Designing a minibinder against a GIY-YIG nuclease family protein

The target is a GIY-YIG nuclease family protein from Chloroflexota.

Target sequence: MSAYCYIVECIDGSFYTGWTTDPQRRLKQHNAGSGARYTRARCPVQLVYVEVQPNRSMAMKREKTIKKLSHAQKQALADEKKISDGGDVSESIS

Starting binder sequence: SPNQYFRVKVLDNGKIYNFTIPESEVEEEAKKMPGVKVEELDAAALAELLIIIALKKLKKAKQ

Predicted structure:
Amino acid sequence: MSAYCYIVECIDGSFYTGWTTDPQRRLKQHNAGSGARYTRARCPVQLVYVEVQPNRSMAMKREKTIKKLSHAQKQALADEKKISDGGDVSESIS
Amino acid sequence: SPNQYFRVKVLDNGKIYNFTIPESEVEEEAKKMPGVKVEELDAAALAELLIIIALKKLKKAKQ
Repeated sequence: MSAYCYIVECIDGSFYTGWTTDPQRRLKQHNAGSGARYTRARCPVQLVYVEVQPNRSMAMKREKTIKKLSHAQKQALADEKKISDGGDVSESIS
Repeated sequence: SPNQYFRVKVLDNGKIYNFTIPESEVEEEAKKMPGVKVEELDAAALAELLIIIALKKLKKAKQ
């Protein structure tokens, strides 16, 4: 069962990091259960990075690591010219 | 509108895939889900919709 970590760039240039295992089911649940909160995020966002992980546990661990990265490091993950190998804090970046 | 697409970089098993997802494709996918309106989605819900589309493209690219 695959899982996914992702980075969204918000309109103000900030980054939001998340993870999911079944986006289709989660989107259906969002719509069915609580779409009633009201519209809220009308601002465009960009999904700039997705990383496939082998399972939920690895996706949760990787998501925590990505959240600790600086803005510049998150931008580097999203940049198609470079991939940071900084999944874990113990890695050297080169 | 002039800026009507999303660019998504997907890293899967050490390989990088770059996809362009036009806003029209996002709207088409949203229409398959009753009650989903793209302009009312929060950032996490929009990300999940974009992931669904990106994974469909990834599956085709790997065939």

All structures and binding effects described here are computed predictions, not measurements.

Trial 1 is V10A/I51M, a variant predicted to bind about as tightly as the starting design. In the binder's first strand, alanine at position 10 loses most of valine's contact with target V50. In its second helix, M51 keeps isoleucine's contacts with target Y6 and P23 and adds T20 and L47, while the pose shifts. A loss and a gain may cancel. The starting design remains the incumbent, the best design so far, on which each trial builds.

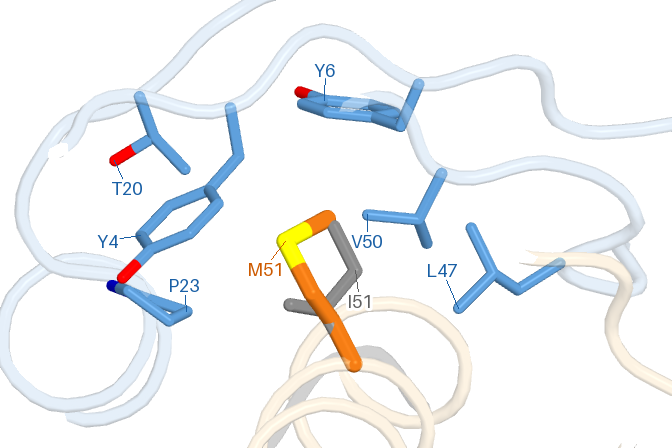
I51M near target Y6, T20, P23 and L47, with the old side chain gray, the new one orange and target residues blue. Dashes in these pictures mark polar contacts in a single prediction; the text follows the consensus of the predictions, so the two can differ.

With L11N/E23W, trial 2, the binder likely ranks above the incumbent. N11, in the first strand, keeps leucine's contacts with target Y49 and E51 and its backbone hydrogen bonds to V50 and V52, and adds a hydrogen bond to Y49. Binder position 23, in the first helix, has no consistent target contact before or after. The new bond is a plausible cause of the predicted gain, but the pose also shifts and neither replacement is tested alone. Both are carried forward.

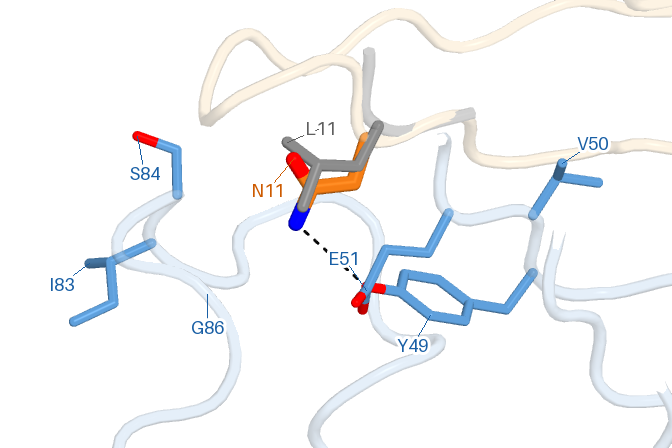
L11N beside target Y49, V50 and E51.

Trial 3, F6L, makes no real difference to predicted affinity. Either side chain at this first-strand position rests against target Q46, so the aromatic ring seems dispensable. The incumbent stays.

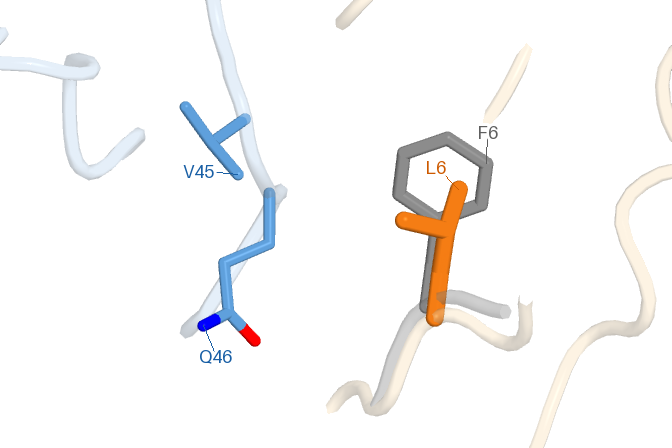
F6L beside target V45 and Q46.

Taken alone, the V36L variant of trial 4 is expected to bind about as tightly as the incumbent. The longer side chain turns this binder loop's glancing contact with target N31 into a fuller one, but a hydrocarbon against a polar amide may offer little. V36 is retained.

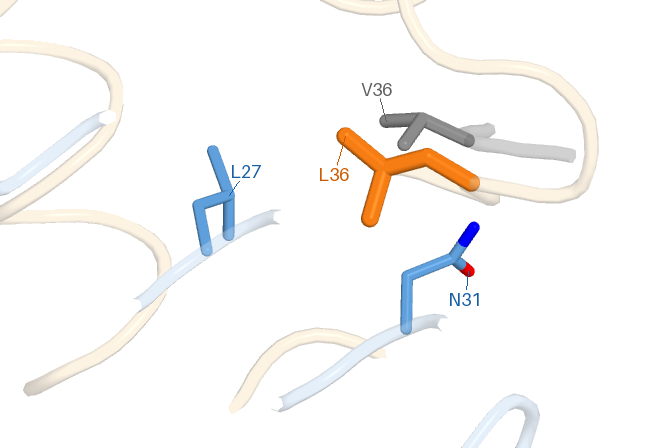
V36L near target L27 and N31.

With Q4E/N11F, trial 5, the binder likely ranks below the incumbent. F11 preserves the backbone pairing and the contacts with target Y49 and E51, but its side chain cannot hydrogen-bond to Y49. Binder loop position 4 has no stable contact in either form. The prediction supports a preference for asparagine at 11, although the added charge at 4 could also matter. The pair is dropped.

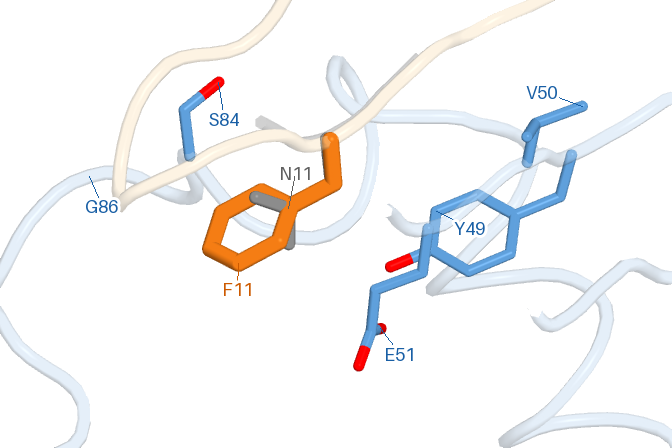
N11F beside target Y49, V50 and E51.

Trial 6, I51T, brings a large loss in computed affinity. In the incumbent, binder I51 lies against target Y6, P23 and L47, whereas threonine reaches only P23. A smaller, polar side chain presumably leaves this hydrophobic patch poorly filled. The replacement is discarded.

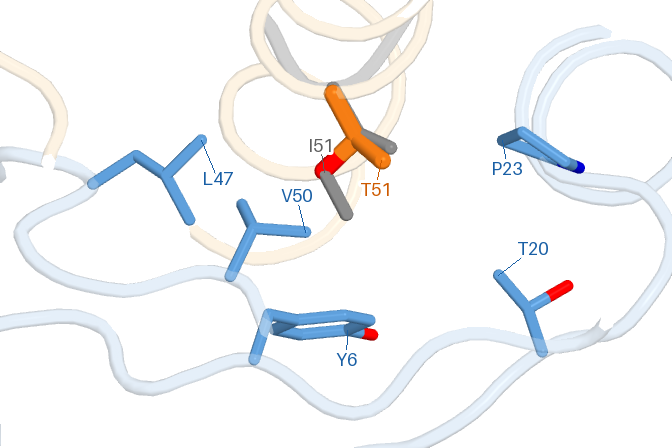
I51T among target Y6, P23 and L47.

The I51L variant of trial 7 is predicted to bind more tightly than the incumbent. Leucine keeps target Y6 and P23 and trades L47 for V50. Elsewhere, binder V10 gains contact with target V50, and binder I52 with target L27. Leucine and isoleucine are the same size but branch differently, so the gain seems to come from shape. I51L joins the incumbent.

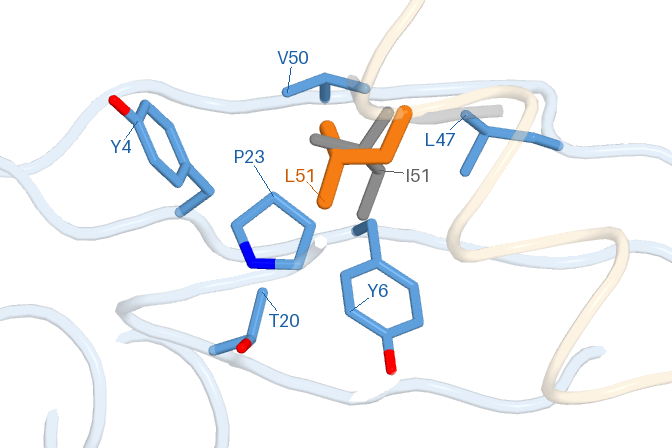
I51L among target Y6, P23, L47 and V50.

With D12N/D42E, trial 8, the binder is expected to rank alongside the incumbent. First-strand position 12 touches target V52 as either acid or amide. Binder loop residue D42 only grazes target H30 and Y38, while the longer glutamate forms a hydrogen bond to H30. An added bond need not pay, perhaps because it displaces bonds to water. Neither replacement is kept.

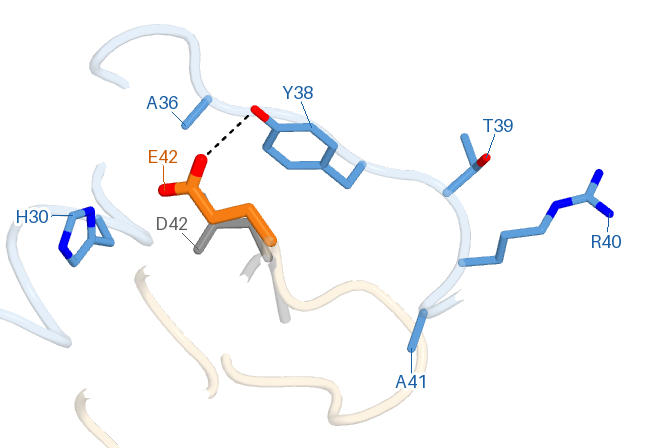
D42E near target H30 and Y38.

The reading for trial 9, A45I/I52E, is a predicted loss in affinity. Both positions lie in the second helix. I45 only brushes target L27 and H30, where alanine sits snugly against H30. E52 loses isoleucine's contact with target L27 and scarcely reaches P23 and Q24, and the hydrogen bond from binder E48 to target Y6 also goes. Bulk at 45, charge at 52 or both may unseat the helix. The incumbent stands.

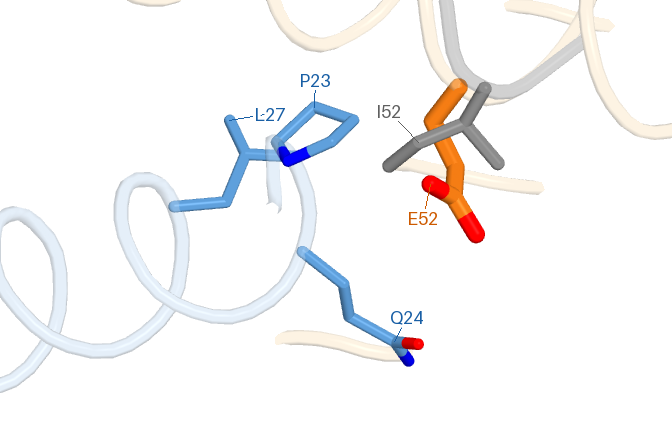
I52E near target P23, Q24 and L27.

The F6I/E48R variant of trial 10 is predicted to bind less tightly than the incumbent. Binder E48, in the second helix, hydrogen-bonds to target Y6 and lies against P23, R26 and L27. Arginine keeps only R26, bringing like charges together. Binder position 6 meanwhile exchanges target Q46 for a faint contact with L47. Repulsion and the lost bond are the likelier explanation, though F6I may contribute. Both are dropped.

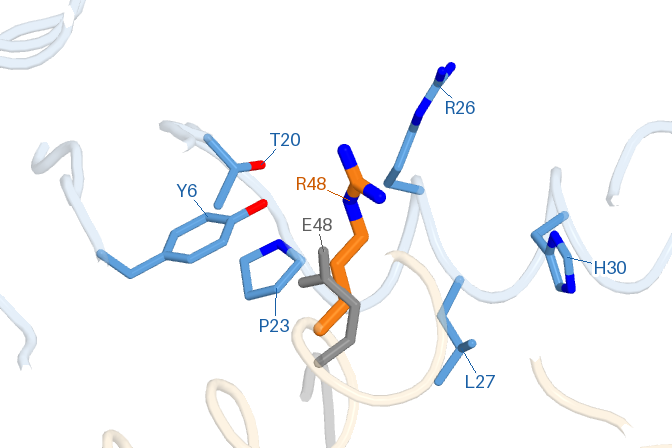
E48R near target Y6, P23, R26 and L27.

With L50F, trial 11, the binder ranks level with the incumbent in the predictions. The ring extends this second-helix position's contact from target L47 to V45 and Q46, and binder E48 gains a salt bridge to target R26. However, binder A44 loses target H30 and binder E48 loses target L27, so the changes may offset one another. L50 stays.

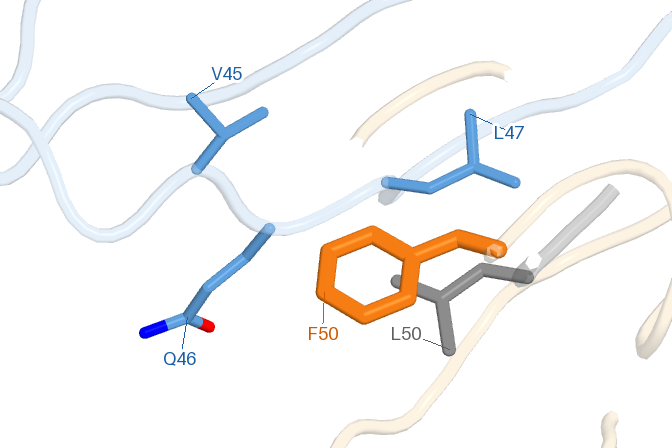
L50F against target V45, Q46 and L47.

Trial 12, L51I/I52L, lowers the modelled affinity. Binder position 51 returns from target V50 to L47, and L52 only skims target P23, Q24 and L27, which isoleucine contacts closely. Undoing trial 7 plausibly explains some of the loss, and the looser fit at 52 may add to it. The swap leaves the composition unchanged, so placement evidently matters. It is not kept.

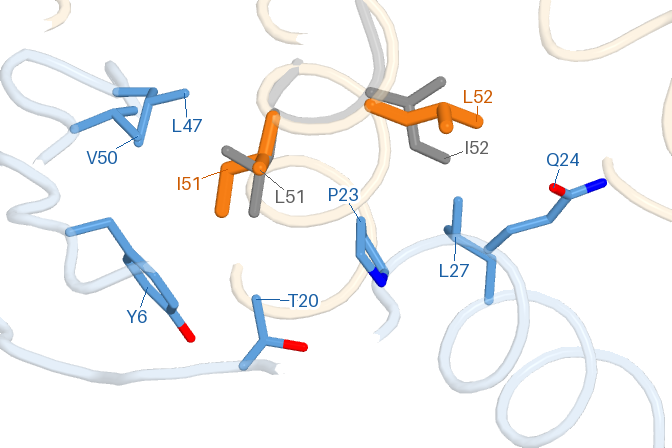
L51I/I52L near target Y6, P23, Q24, L27, L47 and V50.

Taken alone, the N18L variant of trial 13 is expected to bind about as tightly as the incumbent. Binder N18, in the second strand, touches target E80 and hydrogen-bonds to its backbone. Leucine keeps the contact without the bond, and binder A47 picks up target V8. The bond appears to contribute little, and the incumbent is unchanged.

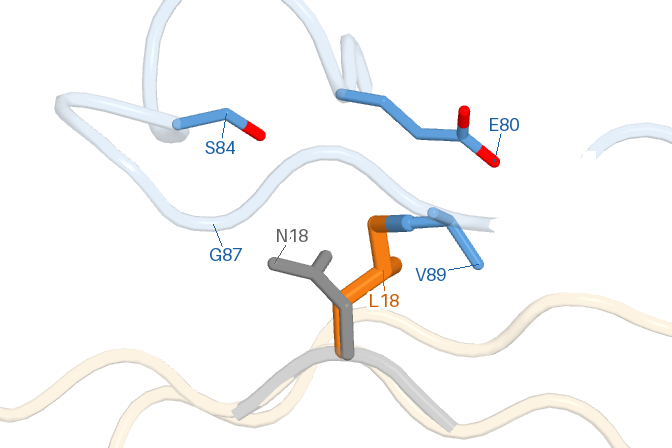
N18L near target E80, S84 and V89, with the old binder laid onto the new pose.

With Q4E/K9I, trial 14, the binder is predicted to rank below the incumbent. First-strand position 9 still pairs with the backbone of target V48 and V50, but isoleucine cannot make lysine's hydrogen bonds to the backbone of L77 and D79. Binder position 4 moves from a marginal contact with target Q46 to one with R40. Losing lysine's amino group is a reasonable explanation, but Q4E, also present in trial 5, is never tested alone. Neither is kept.

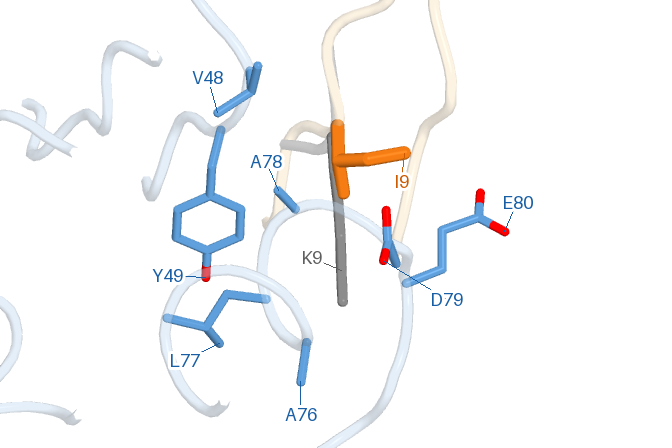
K9I near target V48, Y49, L77, A78 and D79.

The reading for trial 15, L49Y/L55N, is a large loss in predicted affinity. Both second-helix positions keep their partners, 49 with target L27 and 55 with target Y4, and N55 even adds a hydrogen bond to Y4. Elsewhere, binder K9, N18 and A45 lose interactions with target D79, E80 and H30, respectively, while other contacts appear. The contacts do not clearly explain so large a drop; the added polarity may suit these sites poorly. Both leucines stay.

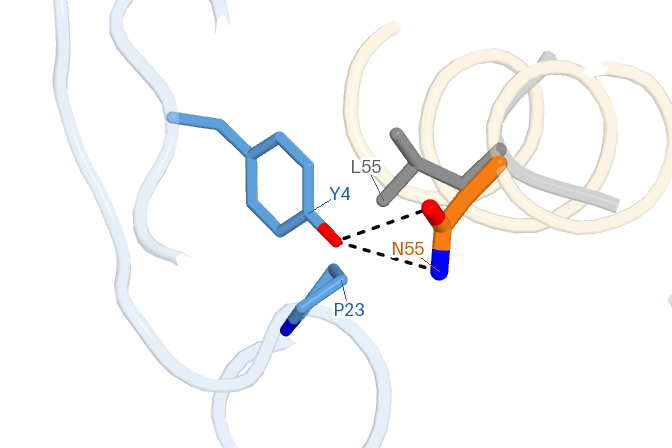
L55N near target Y4 and P23.

The D42L variant of trial 16 is predicted to bind far less tightly than the incumbent. Aspartate has only slight contact with target H30 and Y38, leucine has no lasting contact, and the binder adopts a different pose. Such faint contacts hardly explain the result. Since glutamate is tolerated in trial 8, an acidic residue may help organize the start of the binder's second helix. D42 is retained.

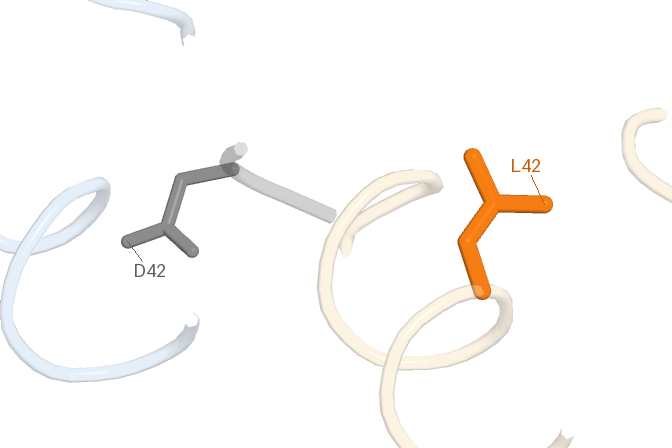
D42L with the old binder laid onto the new pose and no target residue close enough to draw.

With N18Q, trial 17, the binder is expected to rank alongside the incumbent. Glutamine stays against target E80 but loses the hydrogen bond to its backbone. As with leucine, that bond seems dispensable. N18 stays.

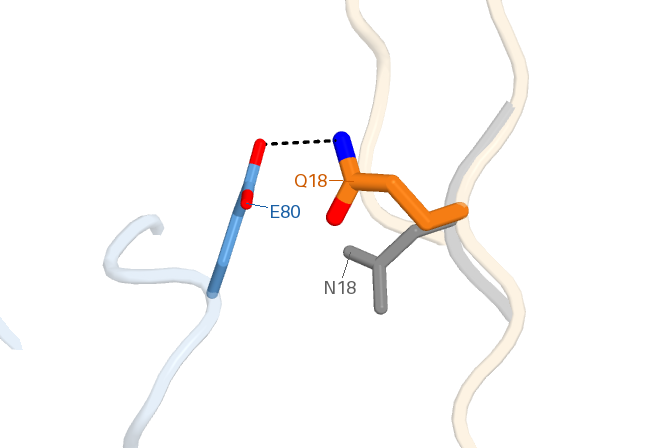
N18Q beside target E80.

Trial 18, A44F/L50Y, brings a gain in computed affinity. In the second helix, binder A44 touches only target H30, whereas phenylalanine reaches Y16, H30 and Y38, an aromatic cluster well suited to another ring. Binder Y50 adds target V45 and Q46 to L47. The pose shifts, and binder L41 meets target N31. Because L50F makes similar contacts without benefit, F44 is the likelier contributor, but neither replacement is isolated. Both are carried forward.

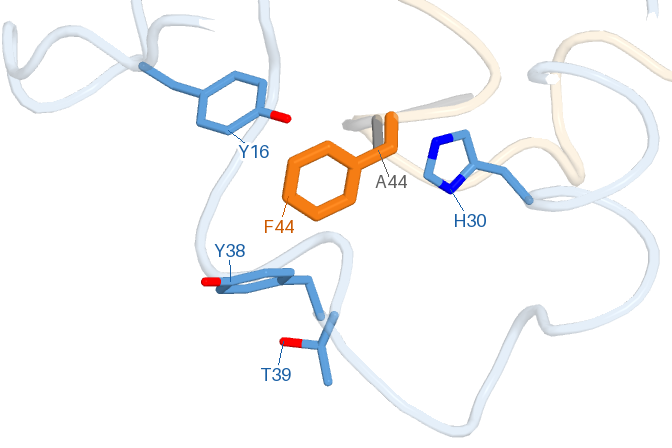
A44F among target Y16, H30 and Y38.

Taken alone, the L41D variant of trial 19 is expected to bind less tightly than the incumbent. Aspartate in this binder loop gives up leucine's contact with target N31, the pose shifts, and the backbone of binder G35 loses its hydrogen bond to N31. Leucine may help hold the binder's loops against this part of the target. L41 is retained.

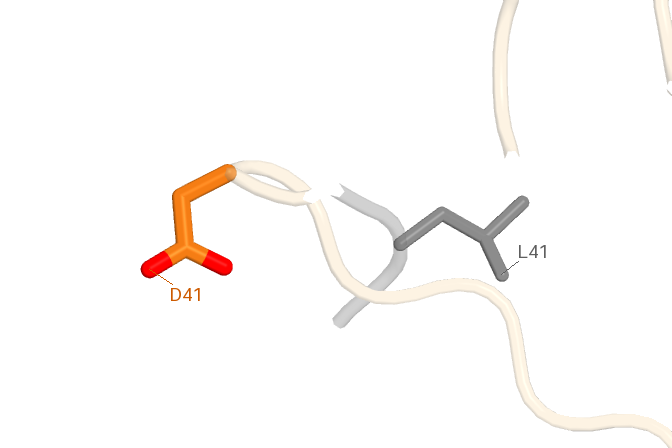
L41D with the old binder laid onto the new pose and no target residue near enough to show.

The best design overall is that of trial 18. It carries L11N/E23W/A44F/L50Y/I51L and is predicted to bind far better than the starting design, with a confidently modelled interface.

Final binder sequence: SPNQYFRVKVNDNGKIYNFTIPWSEVEEEAKKMPGVKVEELDAFALAELYLIIALKKLKKAKQ

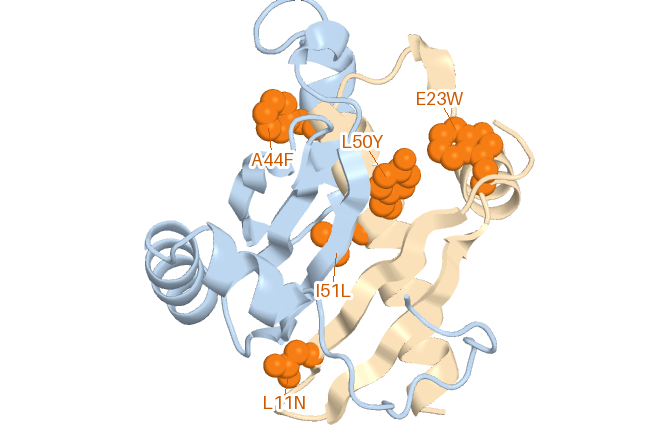
The whole final complex, with the target pale blue, the binder pale orange and side chains that differ from the start as orange spheres.

The predictions favor a binder that holds this target with both a strand and a helix. Binder positions 9 and 11 pair with the backbone of target V48, V50 and V52. Both appear to prefer side chains that add hydrogen bonds: lysine at 9 to the target backbone around L77, and asparagine at 11 to target Y49.

On the helix, the clearest preference is leucine at 51, against target Y6, P23, L47 and V50. Evidence from paired replacements also favors an aromatic ring at 44 among target Y16, H30 and Y38, together with tyrosine at 50 along target V45 to L47. It likewise supports glutamate at 48 near target Y6 and R26, and keeping the binder's small A45 and hydrophobic L49, I52 and L55. In the preceding loop, the predictions favor leucine at 41 and an acidic residue at 42.

Binder positions 6, 18 and 36 tolerate the single replacements tried, without predicted benefit. The changes to avoid are a small polar residue at 51, aspartate at 41, leucine at 42 and, less certainly, a positive charge at 48, hydrophobic replacements at 9 and 11, and added polarity at 49, 52 and 55.